# Varying a nanobody against a staphylococcal SarA/Rot regulator

The target was a SarA/Rot family transcriptional regulator from Staphylococcus, or possibly one domain of it: VKKFFRDTKKKFNLNYEEIYILNHILRSESNEISSKEIAKCSEFKPYYLTKALQKLEELELVSKKRSLEDERTVIVIVTDSQKANIHKLISELEEYIKN

The starting nanobody, numbered sequentially along its chain: QVQLQESGGGLVQAGGSLRLSCTTSGFTSSLLADSWFRQAPGEEREFVGAIRIRSGSTDYADSVKGRFTISRDNAKNTFYLQMNSLKTEDTAVYYCAKSYGPDDVDDPDIYNYWGQGTQVTVSS

Folding the sequences together gives this model.
């Protein structure tokens, strides 16, 4: 397990938290997903969730906005093209693991 | 899907210069290192140089330092290898490559996407 995430980090530049969030996005029917939902499902500590979302935004795989109803909540937004890009990346990762 | 295409190869006399281009298509925003490798017949693929997208830092093989320079043009989705003071031992097929991460840039195994190669021949 630790070797798997080290090898995946080297090949794909993605940590466990980032991979988890991307898979959560792919399973979601919505193009908007709150950070509160992700935190509840993942049980990630806030620091790690914030770092992961920041990195995914820097990679242009997602976008973020602040919730109008709760300023402490970030809304993760993905366009259809971003979701397609996420799907391709996760598929490449899954094929790498399989071989 | 990400595709890479080299161009600019050819025949050049020793001491001459040549600029290779690598044009990319597809989603590349998550690809954080651009590199050049080369392979002479019967030899293993050799690292030439790399540039890290975020920091702009570069690494070069000792054999090309001071002679070769990597640069990028983001508006054209293209990166380059400027080769000066060419030697006959620089003769090889040159490949461009992109990886997701900025670490271990001299290791060909970290690269996820490769071009098809362009021949550079340096005559004496």
């Amino acid at each position: 397990v630790k070797k798997f995430f080290r090898d995946t980090k080297k090949k794909f530049n993605l940590n466990y938290e980032e991979i988890y969030i991307l898979n959560h996005i792919l399973r979601s029917e919505s193009n908007e997903i709150s950070s509160k939902e992700i935190a509840k499902c993942s049980e990630f500590k806030p620091y790690y969730l914030t770092k992961a979302l920041q990195k995914l935004e820097e990679l242009e795989l997602v976008s973020k906005k602040r919730s109008l109803e709760d300023e402490r909540t970030v809304i993760v937004i993905v366009t259809d093209s971003q979701k397609a890009n996420i799907h391709k990346l996760i598929s490449e990762l899954e094929e790498y693991i399989k071989n | 899907q990400v595709q890479l295409q080299e161009s600019g190869g050819g025949l050049v006399q020793a001491g001459g210069s040549l600029r290779l281009s690598c044009t990319t298509s597809g989603f590349t925003s998550s690809l954080l290192a651009d590199s050049w490798f080369r392979q002479a017949p019967g030899e293993e693929r050799e690292f030439v140089g790399a540039i890290r997208i975020r920091s702009g830092s570069t690494d070069y093989a000792d054999s090309v330092k001071g002679r070769f320079t990597i640069s990028r043009d983001n508006a054209k989705n293209t990166f380059y290898l400027q080769m000066n003071s060419l030697k006959t031992e620089d003769t090889a097929v040159y490949y461009c490559a992109k990886s997701y991460g900025p670490d271990d840039v001299d290791d060909p195994d970290i690269y996820n996407y490769w071009g098809q190669g362009t021949q550079v021949t340096v005559s004496s």

All structures and outcomes below were computed rather than measured, so they are plausible predictions that remain untested.

Step 1. With S29V, in the nanobody's CDR1 loop, the modelled interface deteriorated relative to the starting design, which remained the parent. Ser29 had lain against the target's Glu60 and hydrogen-bonded to it. Valine has no hydroxyl to offer, which may have mattered, but the variant could not be placed reliably on the target.

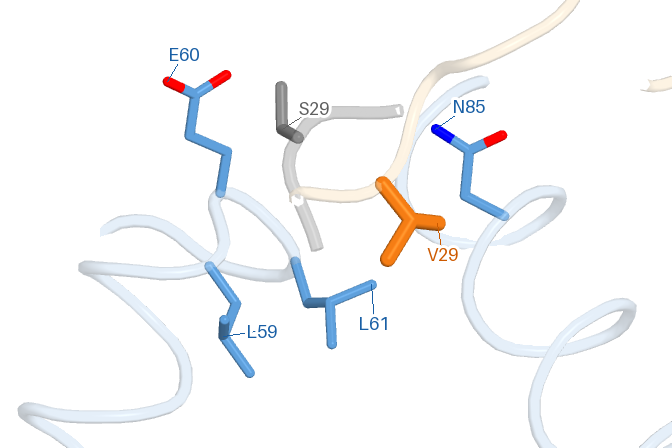
S29V overlaid on the parent's pose, with the old side chain gray, the new one orange and target residues Leu59, Glu60, Leu61 and Asn85 blue. Dashes in these pictures mark polar contacts in a single prediction; the text counts only contacts that most of the models share.

Step 2. L32Y, also in CDR1, was predicted to diminish binding greatly. Leu32 had made a hydrophobic contact with the target's Leu59. No dependable binding mode emerged with tyrosine, whose ring may have been too bulky for that spot.

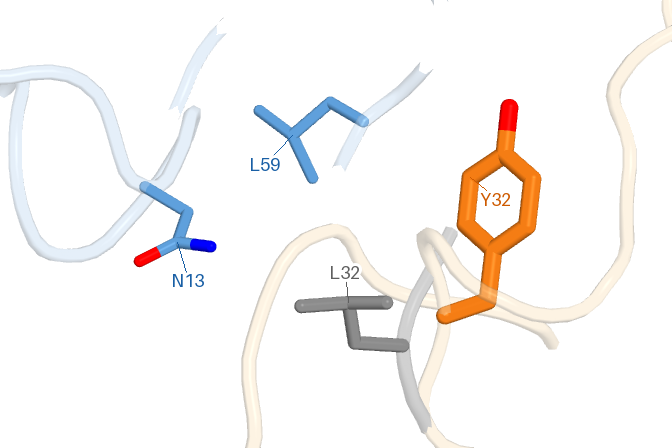
L32Y overlaid on the parent's pose, near target Asn13 and Leu59.

Step 3. Pairing F27H in CDR1 with Y100M in CDR3 made the modelled interface deteriorate sharply. Phe27 had rested against the target's Glu60, Leu61 and Asn85. Tyr100 had touched the target's Phe12 and Leu89 and hydrogen-bonded to Glu92, while its backbone bonded to Asn13. The variant's placement was uncertain, and this step alone could not divide the blame.

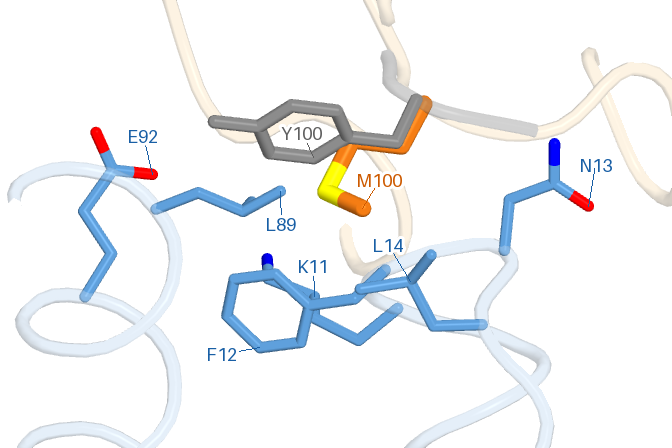
Y100M overlaid on the parent's pose, near target Phe12, Asn13, Leu89 and Glu92.

Step 4. Y100L greatly diminished predicted binding. Leucine kept the position hydrophobic but gave no convincing complex, perhaps because it lacks both the ring that met the target's Phe12 and Leu89 and a hydroxyl for Glu92.

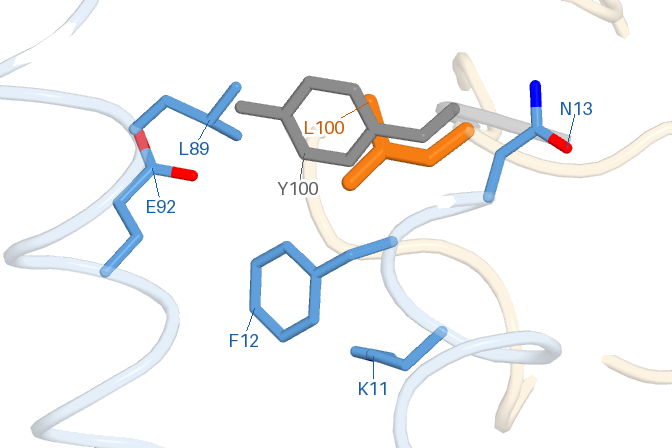
Y100L superimposed on the parent's pose, beside target Phe12, Leu89 and Glu92.

Step 5. S29R and Y100F came together, and the modelled interface deteriorated severely. Each removed a hydroxyl from a residue that had bonded to a target glutamate, Glu60 and Glu92 respectively. Arginine can in principle pair with glutamate, but there was no trustworthy structure to show such a pairing.

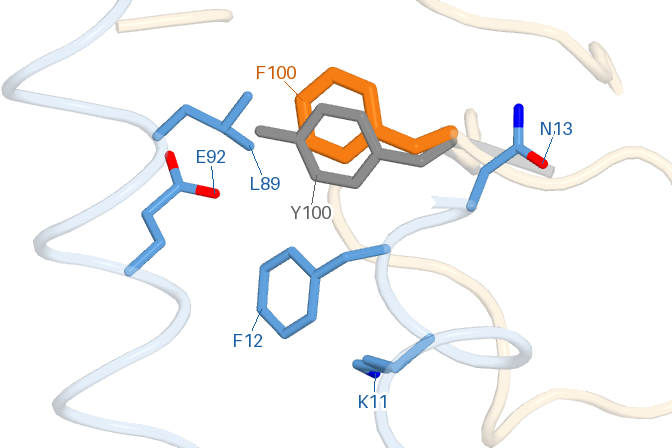
Y100F from the double variant, overlaid on the parent's pose near target Phe12, Leu89 and Glu92.

Step 6. L32F was expected to diminish binding substantially. As with tyrosine, the nanobody's position became uncertain. The two results suggested that the contact with the target's Leu59 suited leucine's compact shape better than an aromatic ring, with or without a hydroxyl.

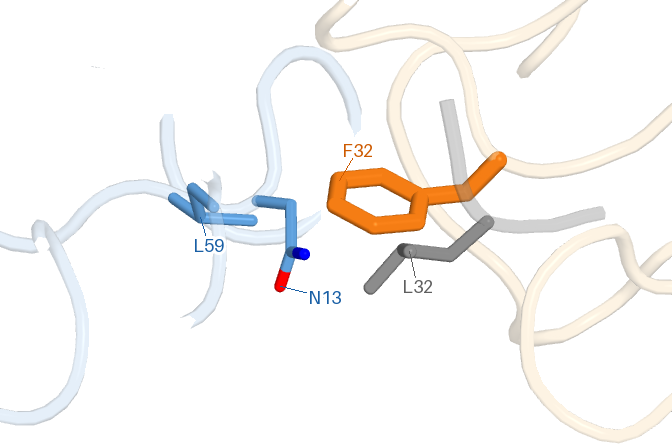
L32F beside target Asn13 and Leu59.

Step 7. Under Y100R, the modelled interface deteriorated heavily. A positive charge might seem a good match for the target's Glu92, but no reliable arrangement was found. Flexible, charged arginine was probably a poor substitute for a ring against the target's hydrophobic Phe12 and Leu89.

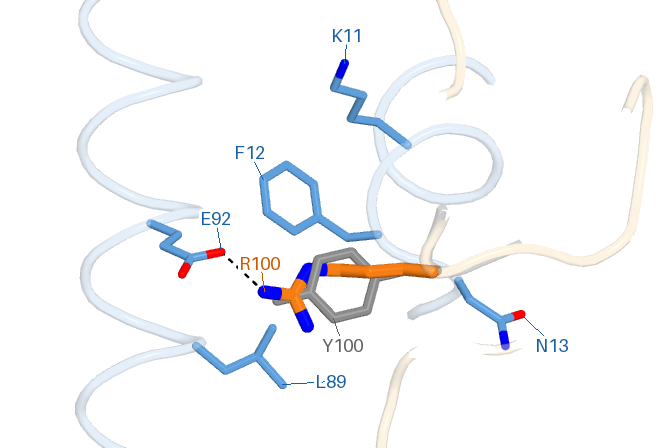
Y100R with target Phe12, Leu89 and Glu92.

Step 8. Y100M, this time alone, was predicted to diminish binding greatly. Methionine supplies neither tyrosine's flat face nor its hydrogen-bond donor, and its contacts could not be established. This replacement was enough to produce a loss like that in step 3, leaving the effect of F27H unknown.

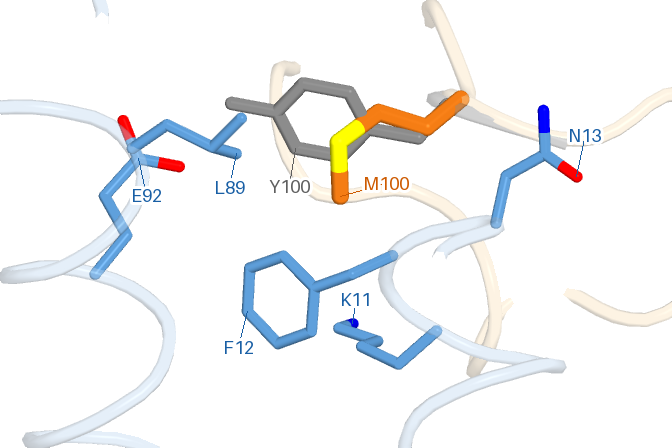
Y100M alone, superimposed on the parent's pose near target Phe12, Leu89 and Glu92.

Step 9. R54M, in CDR2, caused a large deterioration of the modelled interface. Arg54 had leaned on the target's Glu58 and hydrogen-bonded to its backbone. Methionine removed both the charge and the donor groups, and without a dependable complex it was unclear which mattered.

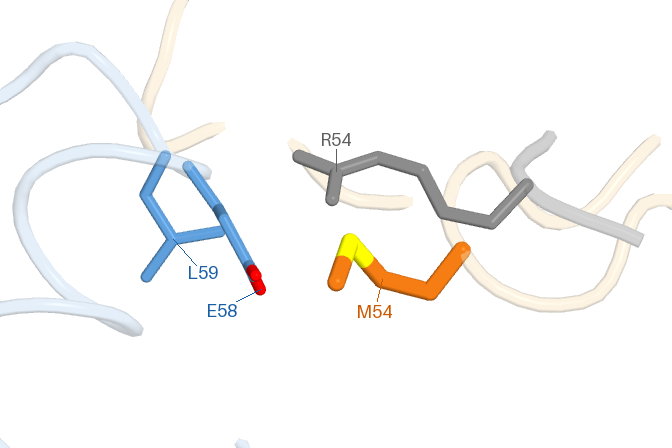
R54M beside target Glu58 and Leu59.

Step 10. On its own, Y100F sharply diminished predicted binding. Phenylalanine differs from tyrosine only by the hydroxyl, yet the nanobody no longer had a well-defined placement. That pointed to the hydrogen bond with the target's Glu92 as important, and the other replacements here suggested that tyrosine's geometry was hard to mimic.

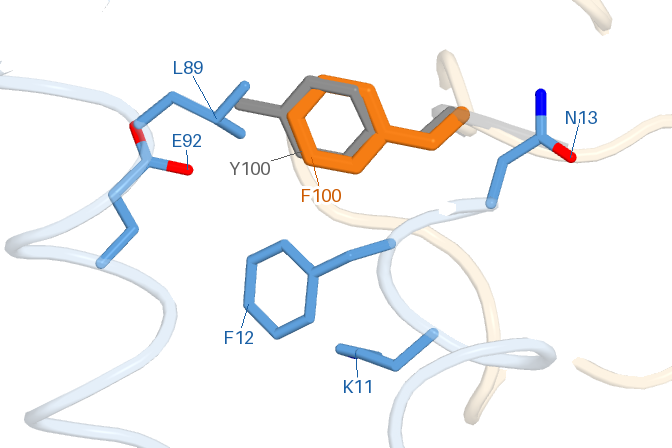
Y100F alone, overlaid on the parent's pose near target Phe12, Leu89 and Glu92.

Step 11. The CDR3 replacement I110Y made the modelled interface deteriorate greatly. Ile110 had only grazed the target's Lys10 and Lys11, and the variant's placement was unreliable, so the contacts did not explain the loss. The larger ring may have disturbed the loop's shape.

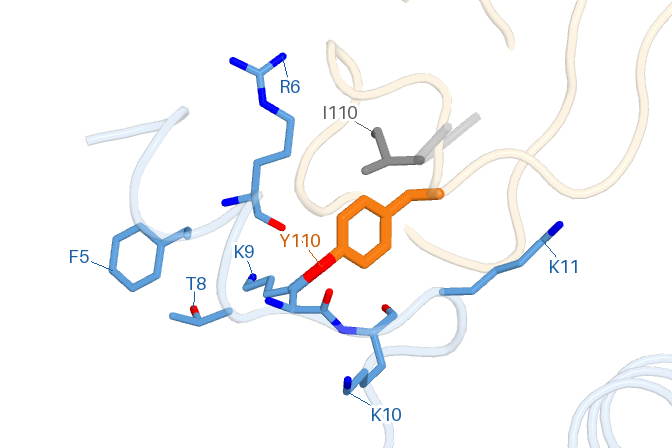
I110Y near target Phe5, Arg6, Lys10 and Lys11.

Step 12. G101T left predicted binding essentially unchanged and was not kept. Threonine settled against the target's Asn13, which glycine had scarcely reached. Elsewhere, the nanobody's Asn112 gained a hydrogen bond to the backbone of target Lys11, while Ser29 lost its bond to target Glu60, so the effects may have cancelled.

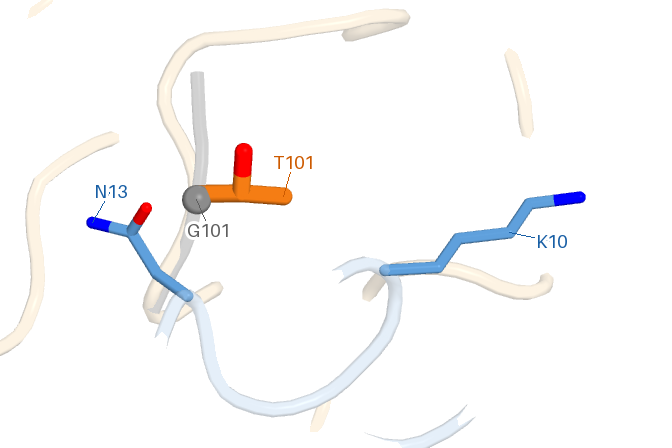
G101T with target Lys10 and Asn13.

Step 13. With S30A, the modelled interface improved, and this variant became the parent. Both serine and alanine touched the target's Leu59, but a methyl group plausibly suited that hydrophobic neighbour better. The nanobody's Asn112 also gained a hydrogen bond to the backbone of target Lys11, and its Tyr113 came to rest against target Glu92.

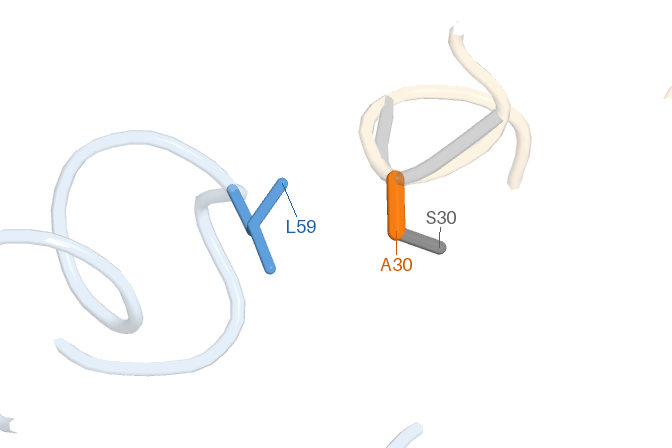
S30A beside target Leu59.

Step 14. After R54K, the modelled interface held roughly steady, and the parent kept arginine. Lysine lost the hydrogen bond to the backbone of target Glu58 and hardly contacted that residue. Set beside R54M, this hinted that positive charge mattered more than the bond, although the two replacements had different parents.

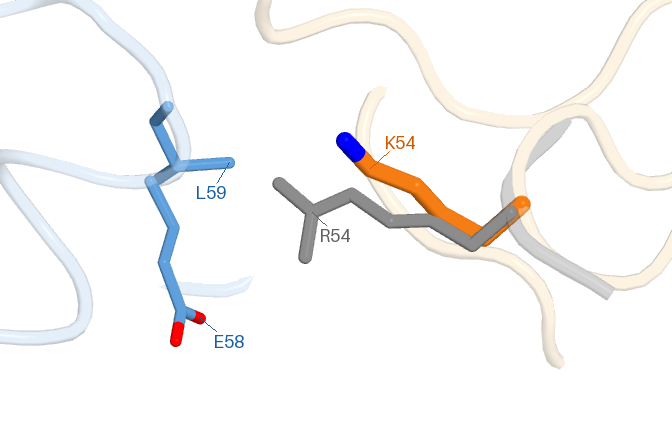
R54K near target Glu58 and Leu59.

Step 15. S29V combined with G101N was predicted to boost binding, and both were carried forward. In the parent, Ser29 had touched target Glu60 and bonded to the backbone of Leu59; valine instead lay against the target's Leu61 and Asn85. Asn101 reached target Lys10 and hydrogen-bonded to its backbone. Meanwhile, Phe27 traded target Leu61 for Lys88, and Tyr100 regained a backbone bond to target Asn13. Since S29V alone had been unfavorable in step 1, its effect may have depended on Ala30 or Asn101, and neither new replacement could be credited separately.

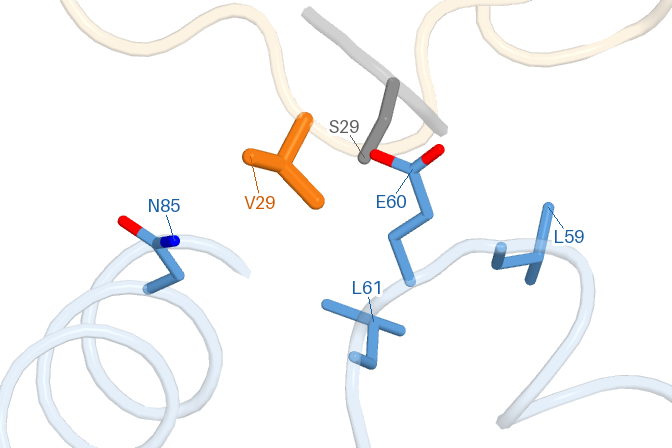
S29V with target Leu59, Glu60, Leu61 and Asn85.

Step 16. A30G led to a steep deterioration of the modelled interface. Removing the methyl group nearly erased this position's contact with the target's Leu59. Glycine's flexibility may also have loosened CDR1.

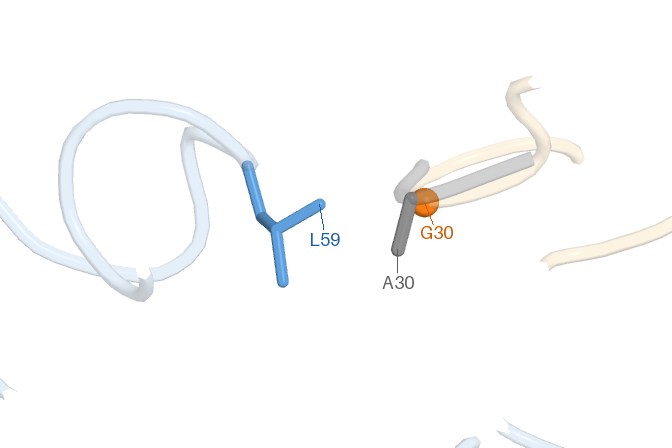
A30G next to target Leu59.

Step 17. Together, V29S and A30W diminished predicted binding. Serine returned to the target's Glu60, while tryptophan spread across Leu59, Leu61, Asn85 and Leu89, taking over the surface valine had covered. The nanobody's Phe27 lost touch with target Lys88. The big ring may have crowded its neighbours, but its effect could not be separated from the loss of valine.

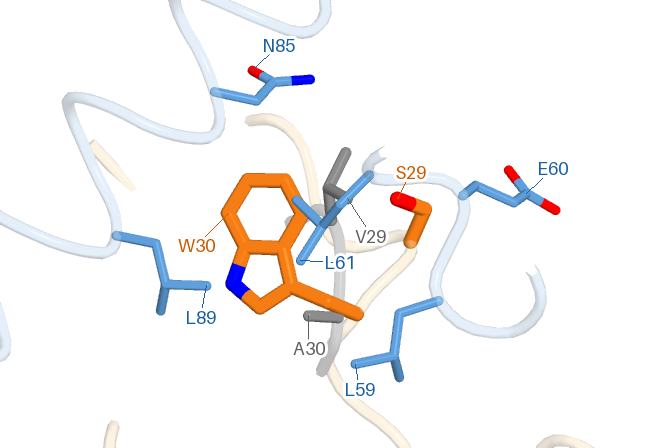
A30W and V29S among target Leu59, Glu60, Leu61, Asn85 and Leu89.

Step 18. With N112A, the modelled interface deteriorated. Alanine could not reproduce asparagine's hydrogen bond to the backbone of target Lys11. In addition, Tyr100 lost its bond to target Glu92 and Asn101 its packing against target Lys10, suggesting that Asn112 helped position the rest of CDR3.

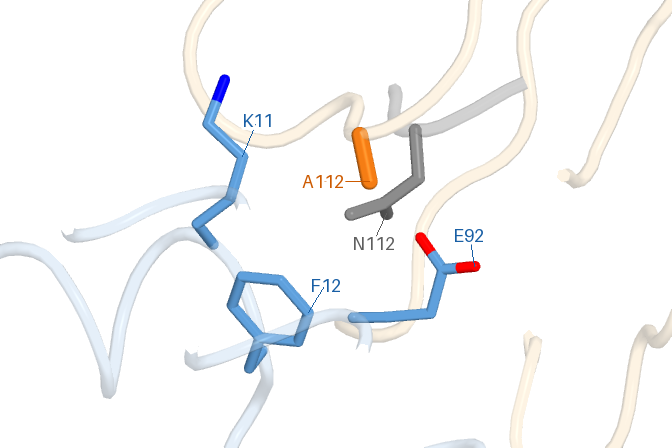
N112A near target Lys11, Phe12 and Glu92.

Step 19. Y113N was expected to boost binding and was kept. Tyr113 had pressed against the target's Glu92 and hydrogen-bonded to it, whereas asparagine only brushed it. Asn101 also lost its packing against target Lys10, and Tyr111 a backbone bond to target Lys11. In exchange, Tyr100 contacted target Lys11 and Asp109 formed a salt bridge with target Lys10. The smaller side chain may have let CDR3 settle more favorably, since its own contacts did not explain the gain.

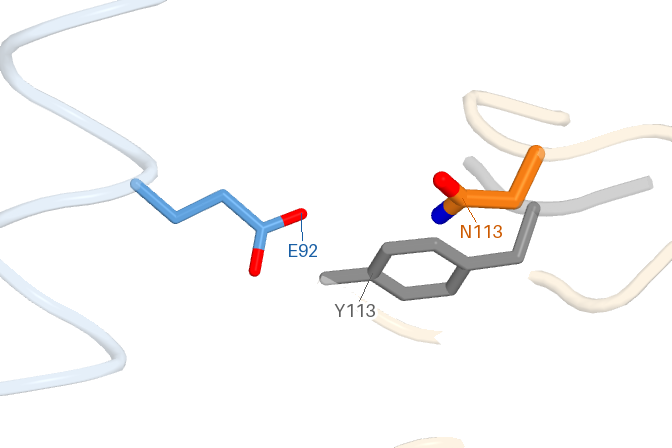
Y113N beside target Glu92.

The best design carried S29V, S30A, G101N and Y113N: QVQLQESGGGLVQAGGSLRLSCTTSGFTVALLADSWFRQAPGEEREFVGAIRIRSGSTDYADSVKGRFTISRDNAKNTFYLQMNSLKTEDTAVYYCAKSYNPDDVDDPDIYNNWGQGTQVTVSS

Its modelled interface was greatly improved over the start, although confidence in that interface was only moderate.

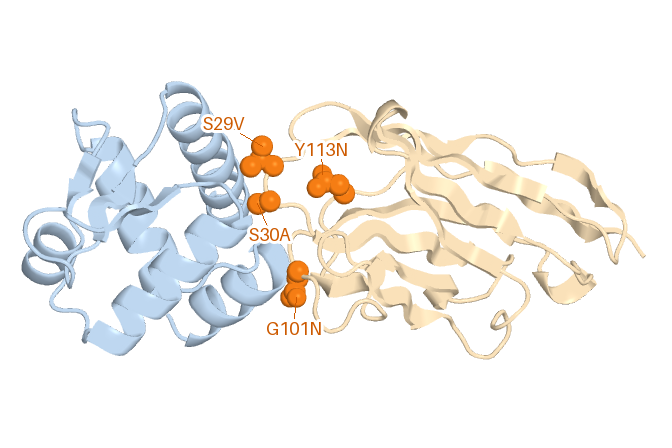
The final complex, with the target pale blue, the nanobody pale orange and side chains that differ from the start as orange spheres.

Against this target, the predictions favored a CDR3 anchored by Tyr100, with its ring against the target's Phe12 and Leu89 and its hydroxyl available to Glu92. Around it, they favored polar side chains that engaged the target's Lys10 and Lys11: Asn101 and Asn112 bonded to their backbones, while Asp107 and Asp109 formed salt bridges with Lys10. In CDR1, the preferred surface was hydrophobic, with Phe27 against target Asn85, Lys88 and Leu89, Val29 against Asn85, and Leu32 against Leu59. Alanine fared best at nanobody position 30, either arginine or lysine served at 54, and asparagine was preferred to tyrosine at 113.

The predictions argued against replacing the nanobody's Tyr100, even with phenylalanine, and against aromatic rings at 32, tyrosine at 110, glycine at 30, uncharged methionine at 54 and removal of the amide at 112. Valine at 29 was favored only in the company of Ala30 and Asn101, so those three are best treated as a set.